A nanobody against a winged helix-turn-helix regulator from Lutibacter

The surface in question was a stretch of helices and adjoining loops, mixing nonpolar and charged side chains, on a winged helix-turn-helix transcriptional regulator from Lutibacter sp. The binder was a 123-residue nanobody. All structures and changes in binding described here were computed, and none was measured.

The target sequence: MNLIGTKWKPLILFHLLDGALRSGILQKKIPEISNKMFTQTVRELEKDGLITRKVFPVVPPKVEYKLSDRGQSLEGILRSLDKWGSEDSNNQ

The starting nanobody: QVQLVESGGGLVQAGGSLRLSCAASESLSNLETIGWFRQAPGPEREFVATIYIGPGLTYYRNSVKGRFTISRDNAKNTVYLQMNNMKPEDTAVYYCAARKLSRRPDDESYYYWGQGTQVTVSS

Modelled complex:
Amino acid sequence: MNLIGTKWKPLILFHLLDGALRSGILQKKIPEISNKMFTQTVRELEKDGLITRKVFPVVPPKVEYKLSDRGQSLEGILRSLDKWGSEDSNNQ
Amino acid sequence: QVQLVESGGGLVQAGGSLRLSCAASESLSNLETIGWFRQAPGPEREFVATIYIGPGLTYYRNSVKGRFTISRDNAKNTVYLQMNNMKPEDTAVYYCAARKLSRRPDDESYYYWGQGTQVTVSS
């Protein structure tokens, strides 16, 4: 497990609460994340069963992410993060 | 559309402190993200610190973590960057940047940028 990758998980999940997003749009919502870290984090979230990845057979290829049912069940927790103040990677 | 006005920049000795302010032209609750980027002579602007308003999460560049603290005052529509134990490599133009809250899943949103404030750390 990579501590740096886990700090971005709540933010990515939060951005997907309102529906699926294109991979590029999702990454642009977090401009401070590197391409490498973004790819690693979405892979981990997919492995965790919290998001699903859809590849559309078009040119150029189109990739979307959305919350799985399990990921969507975290909505209450994700929307309540503000109550815990500013938690960063040190509180992994 | 969103106007951001930075203040508090200046000259400081190494080890010193400065506090930057960024006043937003509208409520912080209308924003998805607000924070600070900086540009030294040379390459592109680099991330310093951001707040994601909805979840209340903050993120820091590793090189400033523990020295810089981002905070906000919702009543004043203002975000602060407290910069402690400053080093010469922190010398840069510091920009406040914000993104408006988007409610459409495929809507691209852009950072709105302030004009920048110079911070110079002398050794």
């Amino acid at each position: 497990m990579n501590l740096i990758g886990t700090k971005w998980k709540p933010l990515i999940l939060f951005h997907l609460l309102d529906g699926a997003l294109r991979s590029g749009i999702l990454q642009k919502k977090i401009p401070e994340i590197s391409n490498k870290m973004f790819t690693q984090t979405v892979r981990e979230l997919e492995k965790d069963g919290l998001i699903t990845r859809k590849v559309f057979p078009v040119v150029p290829p189109k990739v979307e992410y959305k919350l799985s049912d399990r990921g969507q069940s975290l909505e209450g927790i994700l929307r309540s993060l503000d109550k815990w103040g500013s938690e960063d990677s040190n509180n992994q | 559309q969103v106007q951001l006005v930075e203040s508090g920049g200046g000259l400081v000795q190494a080890g010193g402190s400065l506090r930057l302010s960024c006043a937003a032209s509208e409520s912080l609750s209308n924003l998805e993200t607000i924070g600070w980027f900086r540009q030294a002579p040379g390459p592109e602007r680099e991330f310093v610190a951001t707040i994601y308003i909805g979840p209340g999460l903050t993120y820091y560049r590793n090189s400033v973590k523990g020295r810089f603290t981002i905070s906000r005052d919702n009543a004043k529509n203002t975000v602060y960057l407290q910069m402690n134990n400053m080093k010469p490599e922190d010398t840069a133009v510091y920009y406040c940047a914000a993104r408006k809250l988007s409610r459409r899943p495929d809507d691209e949103s852009y950072y709105y940028w302030g004009q920048g404030t110079q911070v110079t750390v002398s050794s």

Residues are numbered sequentially along each chain, without an antibody numbering scheme. Each round made one swap in the working design, meaning the best nanobody so far, and was judged against it. At the outset, the nanobody had no reliable placement on the target.

Carrying R99S, in CDR3, the binder was predicted to interact more weakly than the starting design. The swap traded a long, positive side chain for a small polar one. Neither version settled on the target, so no contact explained the loss, and arginine stayed.

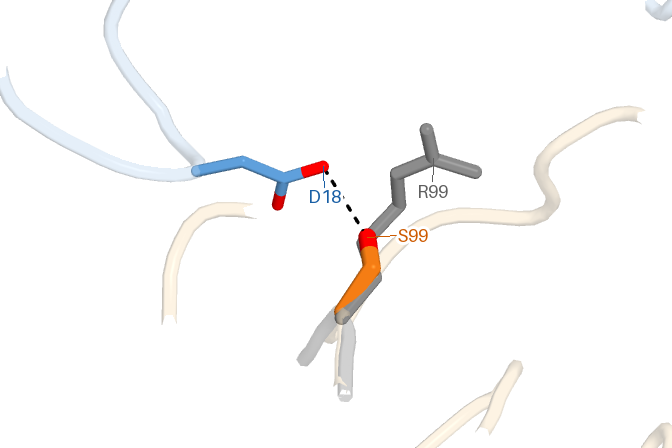
R99S near target D18, with the old binder laid onto the new pose, the old side chain gray, the new one orange and target residues blue. Only one of the repeated predictions is pictured each time, with dashes for its possible hydrogen bonds; a bond that most other predictions lack is treated as absent in the text.

Introduced into the same CDR3 loop, D106T produced essentially no net change in predicted binding. Threonine removed a negative charge at little change in size, but the placement remained uncertain and the swap was not kept.

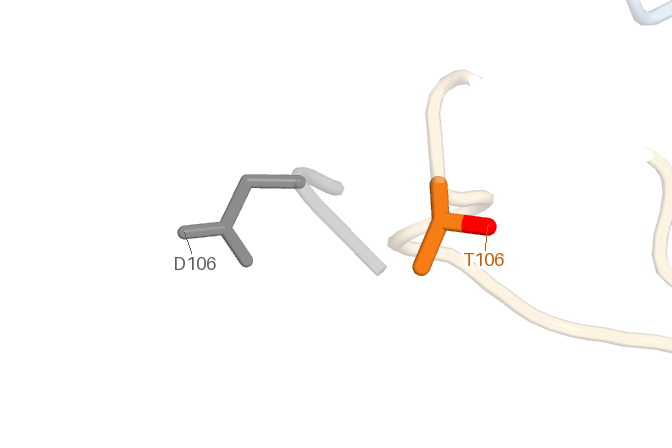
D106T, with the old binder laid onto the new pose and no target residue close enough to draw.

For G54L, in CDR2, computed binding was lower. Glycine permits backbone turns that leucine disfavors, which may have mattered, though there was no dependable pose in which to check. Glycine was retained.

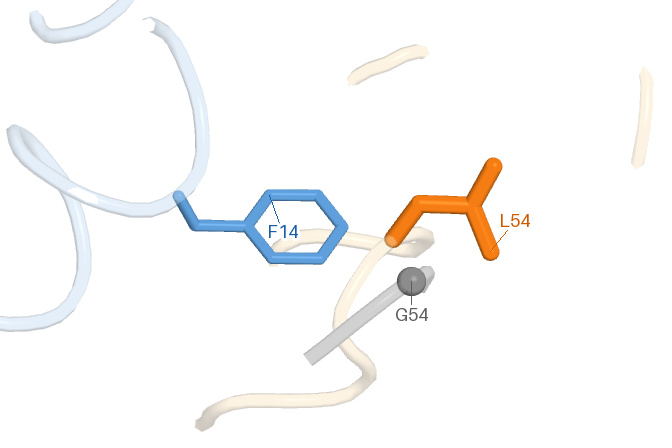
G54L beside target F14.

Following P55D, at the next CDR2 position, the target was expected to be bound less well. A rigid, nonpolar ring had given way to an acid, but the complex was still too uncertain to reveal a cause. Proline stayed.

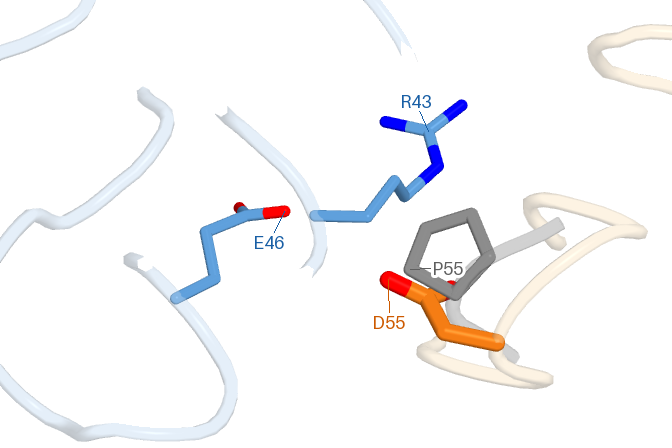
P55D near target R43 and E46, with the old binder laid onto the new pose.

With E32K in CDR1, the binder's predicted hold loosened. This reversed a charge, again without a trustworthy interface before or after, and the starting sequence remained the working design.

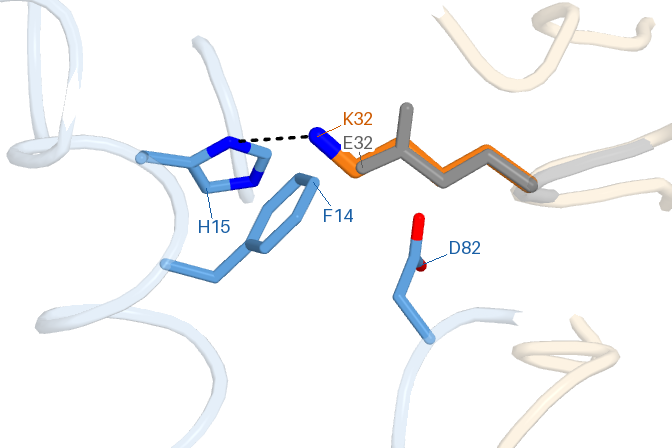
Binder swap E32K with target F14, H15 and D82.

Carrying E108V, in CDR3, the binder formed a stronger predicted interaction, and now adopted a credible pose. V108 lay against target I25 and K28. A small, branched hydrocarbon suits both an isoleucine and the nonpolar stem of a lysine, so I would infer that this patch preferred nonpolar packing to a carboxylate. The variant became the working design.

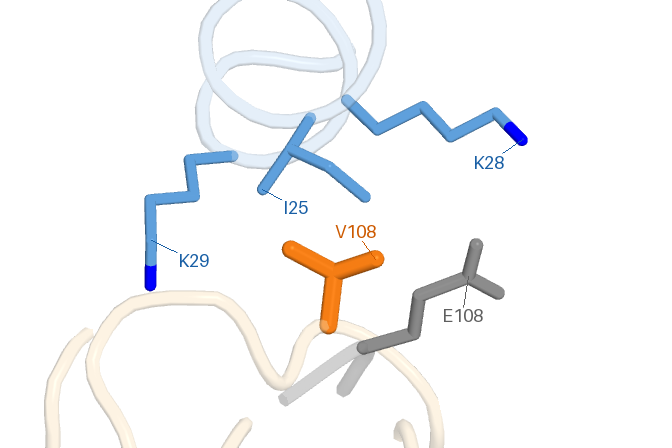
E108V with target I25, K28 and K29.

Introduced next door, D107A produced a gain in modelled binding. The aspartate had only grazed target K29, whereas the alanine made a hydrogen bond to it through the binder's backbone. An acid near a lysine can look attractive, but this one had formed no salt bridge, and removing it probably let the main chain approach. D107A was carried forward with E108V.

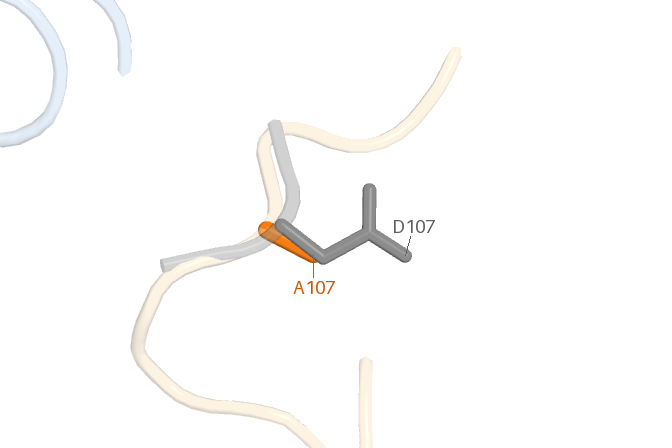
D107A, with no target residue close enough to draw.

For Y110P, further along CDR3, predicted binding was higher. Neither tyrosine nor proline made lasting contact with the target, so the contacts did not explain the gain. Proline restricts the backbone and may have steadied a useful loop shape. The working design now carried E108V/D107A/Y110P.

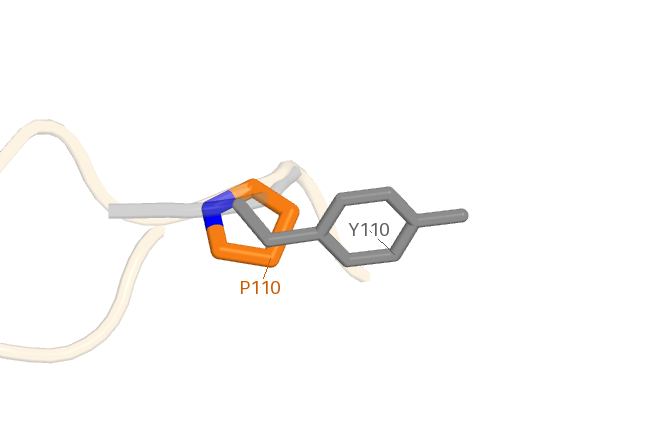
Y110P, with no target residue near enough to be shown.

Following A107Y, the target was expected to be bound about as well as by the working design. The backbone hydrogen bond to target K29 survived, as one might expect of a bond that needs no side chain. Elsewhere, binder E32 lost its salt bridge to K29, and binder P105 came away from target D18. Position 107 apparently had room for a ring without any net benefit, and alanine stayed.

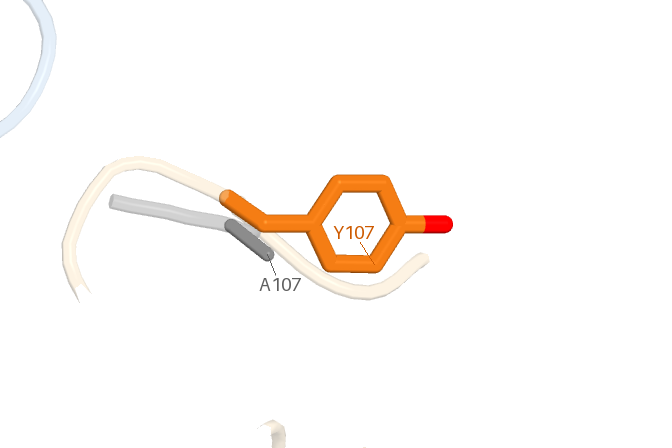
A107Y, with no target residue close enough to draw.

With P55L in CDR2, the predicted hold loosened sharply. Proline had rested on target F14, while leucine reached P10, L11, F14 and L81, and binder R99 picked up target P31. However, binder L57 lost its packing on L11, and the salt bridge from binder E32 to K29 disappeared. The leucine may have crowded its neighbor or relaxed a turn that proline had fixed. Despite the wider contact, the swap was dropped.

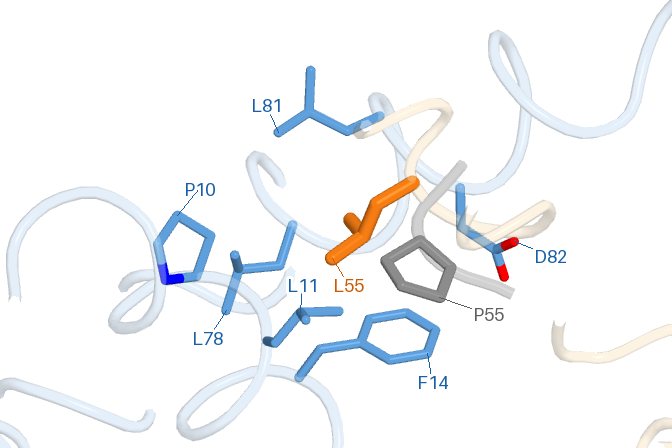
P55L among target P10, L11, F14, L78, L81 and D82.

Carrying Y111G, in CDR3, the binder formed a far weaker predicted interaction. The tyrosine had merely brushed target P31 and E32, yet without it the nanobody had no reliable pose. So little contact hardly accounted for the loss. More likely the ring supported the loop, or glycine made it too flexible. Tyrosine was kept.

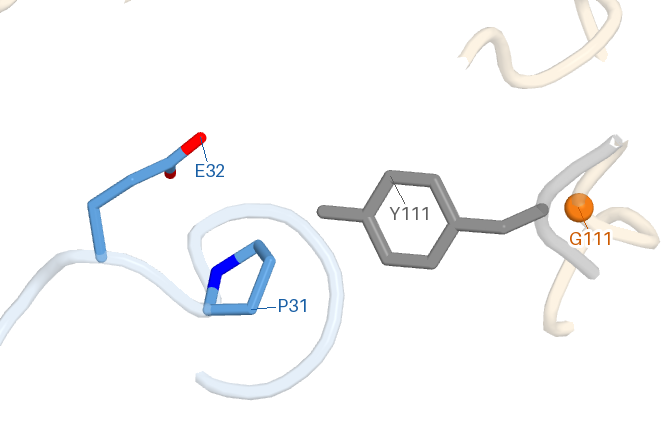
Y111G near target P31 and E32, with the variant laid onto the earlier design's pose.

Introduced into CDR2, L57Y produced a loss in computed binding. Leucine had fitted against target P10, L11 and L81. Tyrosine kept the first two and hydrogen-bonded to the backbone of target L78, but gave up L81. Although binder R99 gained contact with P31, target K29 lost both its salt bridge to binder E32 and its backbone hydrogen bond to binder Y52. The larger ring seemed to shift the interface, and leucine stayed.

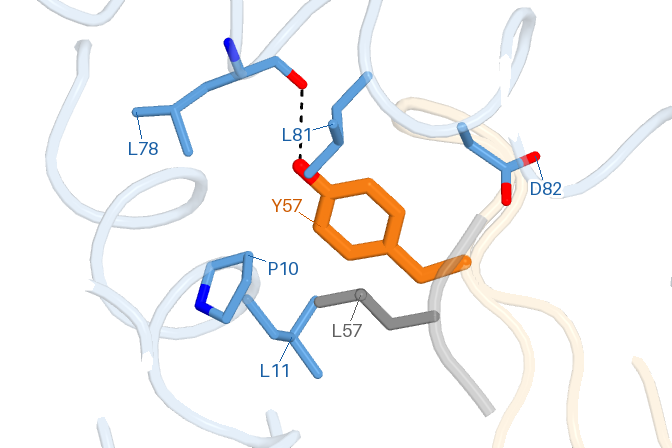
L57Y with target P10, L11, L78, L81 and D82.

For L57F, predicted binding was also lower. Phenylalanine likewise touched target P10 and L11 while missing L81. Since it lacks a hydroxyl, tyrosine's polarity was unlikely to be the whole problem. A branched aliphatic side chain appeared to fit this patch better than a flat ring, and the working design was unchanged.

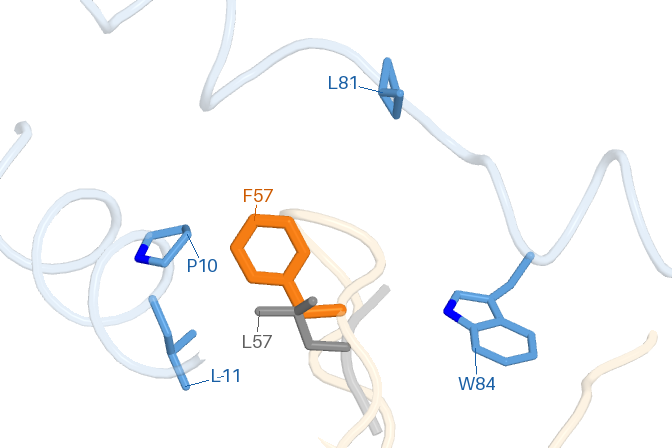
L57F with target P10, L11, L81 and W84.

Following E32Q, in the binder's CDR1, the target was expected to be bound far less well. The glutamate had made a hydrogen bond to target H15 and a salt bridge to K29. Glutamine has nearly the same shape but no charge, and with it the pose became unreliable. Together with the earlier lysine swap, this suggested a need for negative charge here. Glutamate was retained.

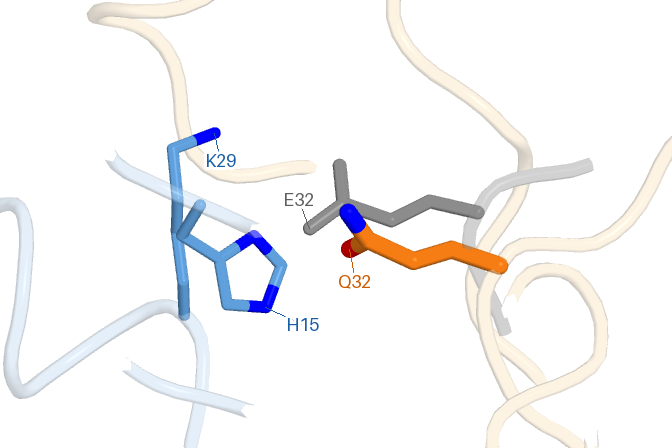
Binder swap E32Q with target H15 and K29.

With D106Y in CDR3, the modelled hold loosened greatly. Aspartate and tyrosine both made only glancing contact with target L21 and I25, and the salt bridge from binder E32 to K29 was lost. That bridge had also gone with A107Y at no net cost, so it was probably not the full explanation. As the small threonine had been tolerated, albeit before there was a pose, bulk may have disturbed the loop. Aspartate stayed.

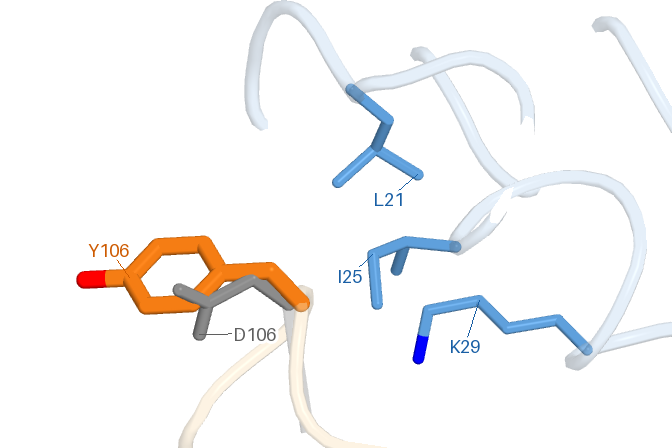
D106Y with target L21, I25 and K29.

Carrying P105S, in CDR3, the binder formed a predicted interaction that roughly matched the working design's. Serine kept the backbone hydrogen bond to target K29 but lost proline's packing on D18, while binder R99 gained contact with P31. Either these changes offset each other or the ring contributed little. Proline was left in place.

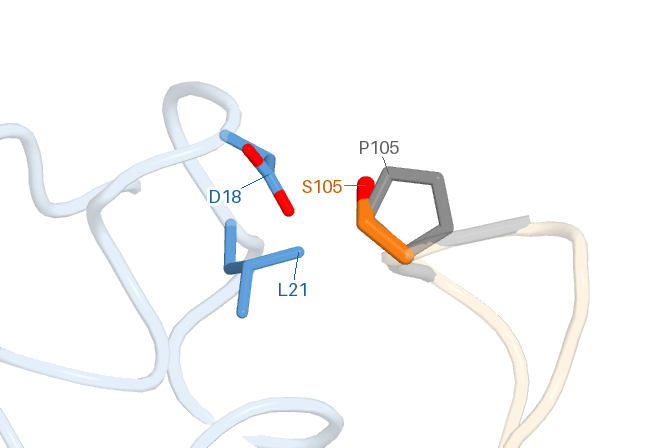
P105S with target D18 and L21.

Introduced into CDR2, P55E produced a large loss in predicted binding. Proline's contact with target F14 gave way to a complex with no dependable placement. A carboxylate would be costly to bury on that nonpolar surface, but aspartate and leucine had both fared worse than proline too, so the common factor was plausibly the loss of its compact, constrained ring. The swap was discarded.

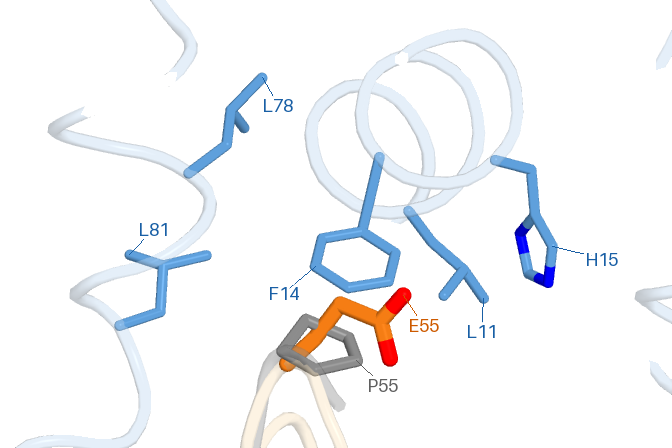
P55E with target L11, F14, H15, L78 and L81, the variant laid onto the earlier design's pose.

For Y52R, in CDR2, computed binding was much lower. The tyrosine had packed against target L11, H15, I30 and E32, and hydrogen-bonded to both the K29 backbone and target E32. With arginine, no convincing pose remained. Although it might have paired with the target's glutamate, arginine presumably could not replace a ring that served nonpolar and polar partners at once. Tyrosine stayed.

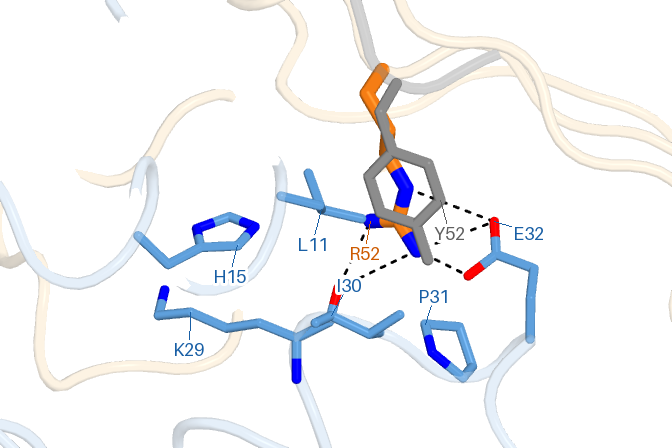
Y52R with target L11, H15, K29, I30, P31 and E32.

Following L57A, the target was expected to be bound far less well, and the pose was again uncertain. A methyl group was probably too short to cover target P10, L11 and L81 as leucine had. With both aromatic swaps also weaker, this site seemed to select for size and shape. Leucine was retained.

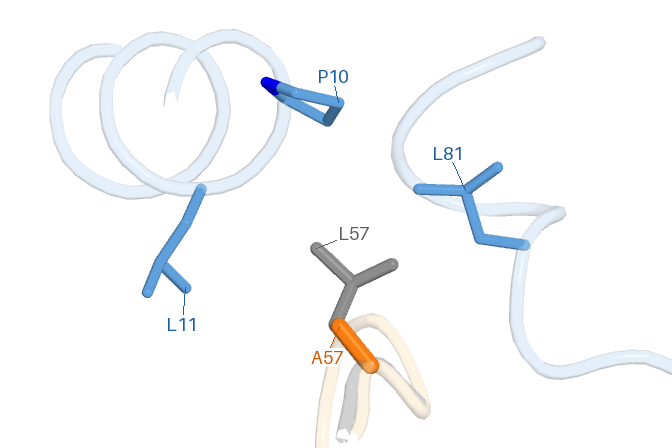
L57A with target P10, L11 and L81, the variant laid onto the earlier design's pose.

The best design overall was therefore D107A/E108V/Y110P, with all three swaps in CDR3. It was predicted to bind far better than the start, though confidence in its interface was only moderate.

The final nanobody: QVQLVESGGGLVQAGGSLRLSCAASESLSNLETIGWFRQAPGPEREFVATIYIGPGLTYYRNSVKGRFTISRDNAKNTVYLQMNNMKPEDTAVYYCAARKLSRRPDAVSPYYWGQGTQVTVSS

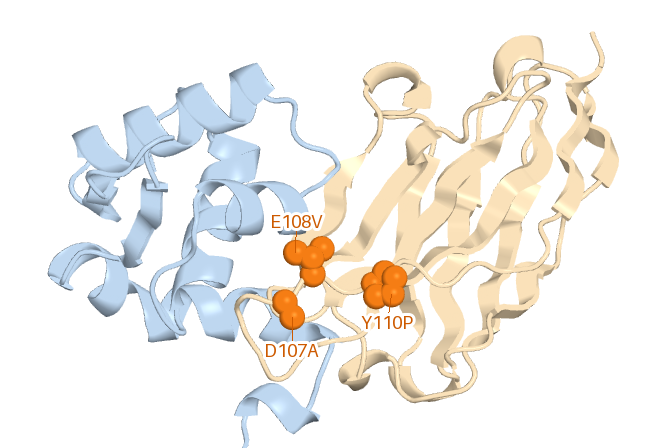
The whole final complex, with the target pale blue, the binder pale orange and the side chains that differ from the start as orange spheres.

For this target, the predictions favor close-fitting nonpolar side chains arranged around a polar center. In CDR2, that means the binder's tyrosine at 52 among target L11, H15, I30 and E32, proline at 55 on F14, and leucine at 57 on P10, L11 and L81. The polar center is target K29. It pairs with the binder's glutamate at 32, which also reaches H15, and hydrogen-bonds to the backbone at binder positions 105 and 107, while its own backbone engages binder Y52 and R99. In CDR3, the predictions favor a small hydrophobic residue at 108 against target I25 and K28, an uncharged one at 107, and proline at 110 and tyrosine at 111, probably for loop shape. Positions 105 and 107 allow some latitude.

Other modelled contacts went untested: binder F47 and T50 against target E32, Y59 along K7, W8 and L11, and the salt bridge from R72 to D82. Binder K65 lay close to target K7, a possible repulsion that was also untested.

The predictions argue against acids at binder positions 55, 107 and 108, removing the charge at 32, arginine at 52, a bulky ring at 106, and either an aromatic or a very short side chain at 57. They also favor keeping G54 and R99, on weaker evidence. Extra contacts at one residue, as with leucine at 55, are no reason to accept a swap that unsettles its neighbors.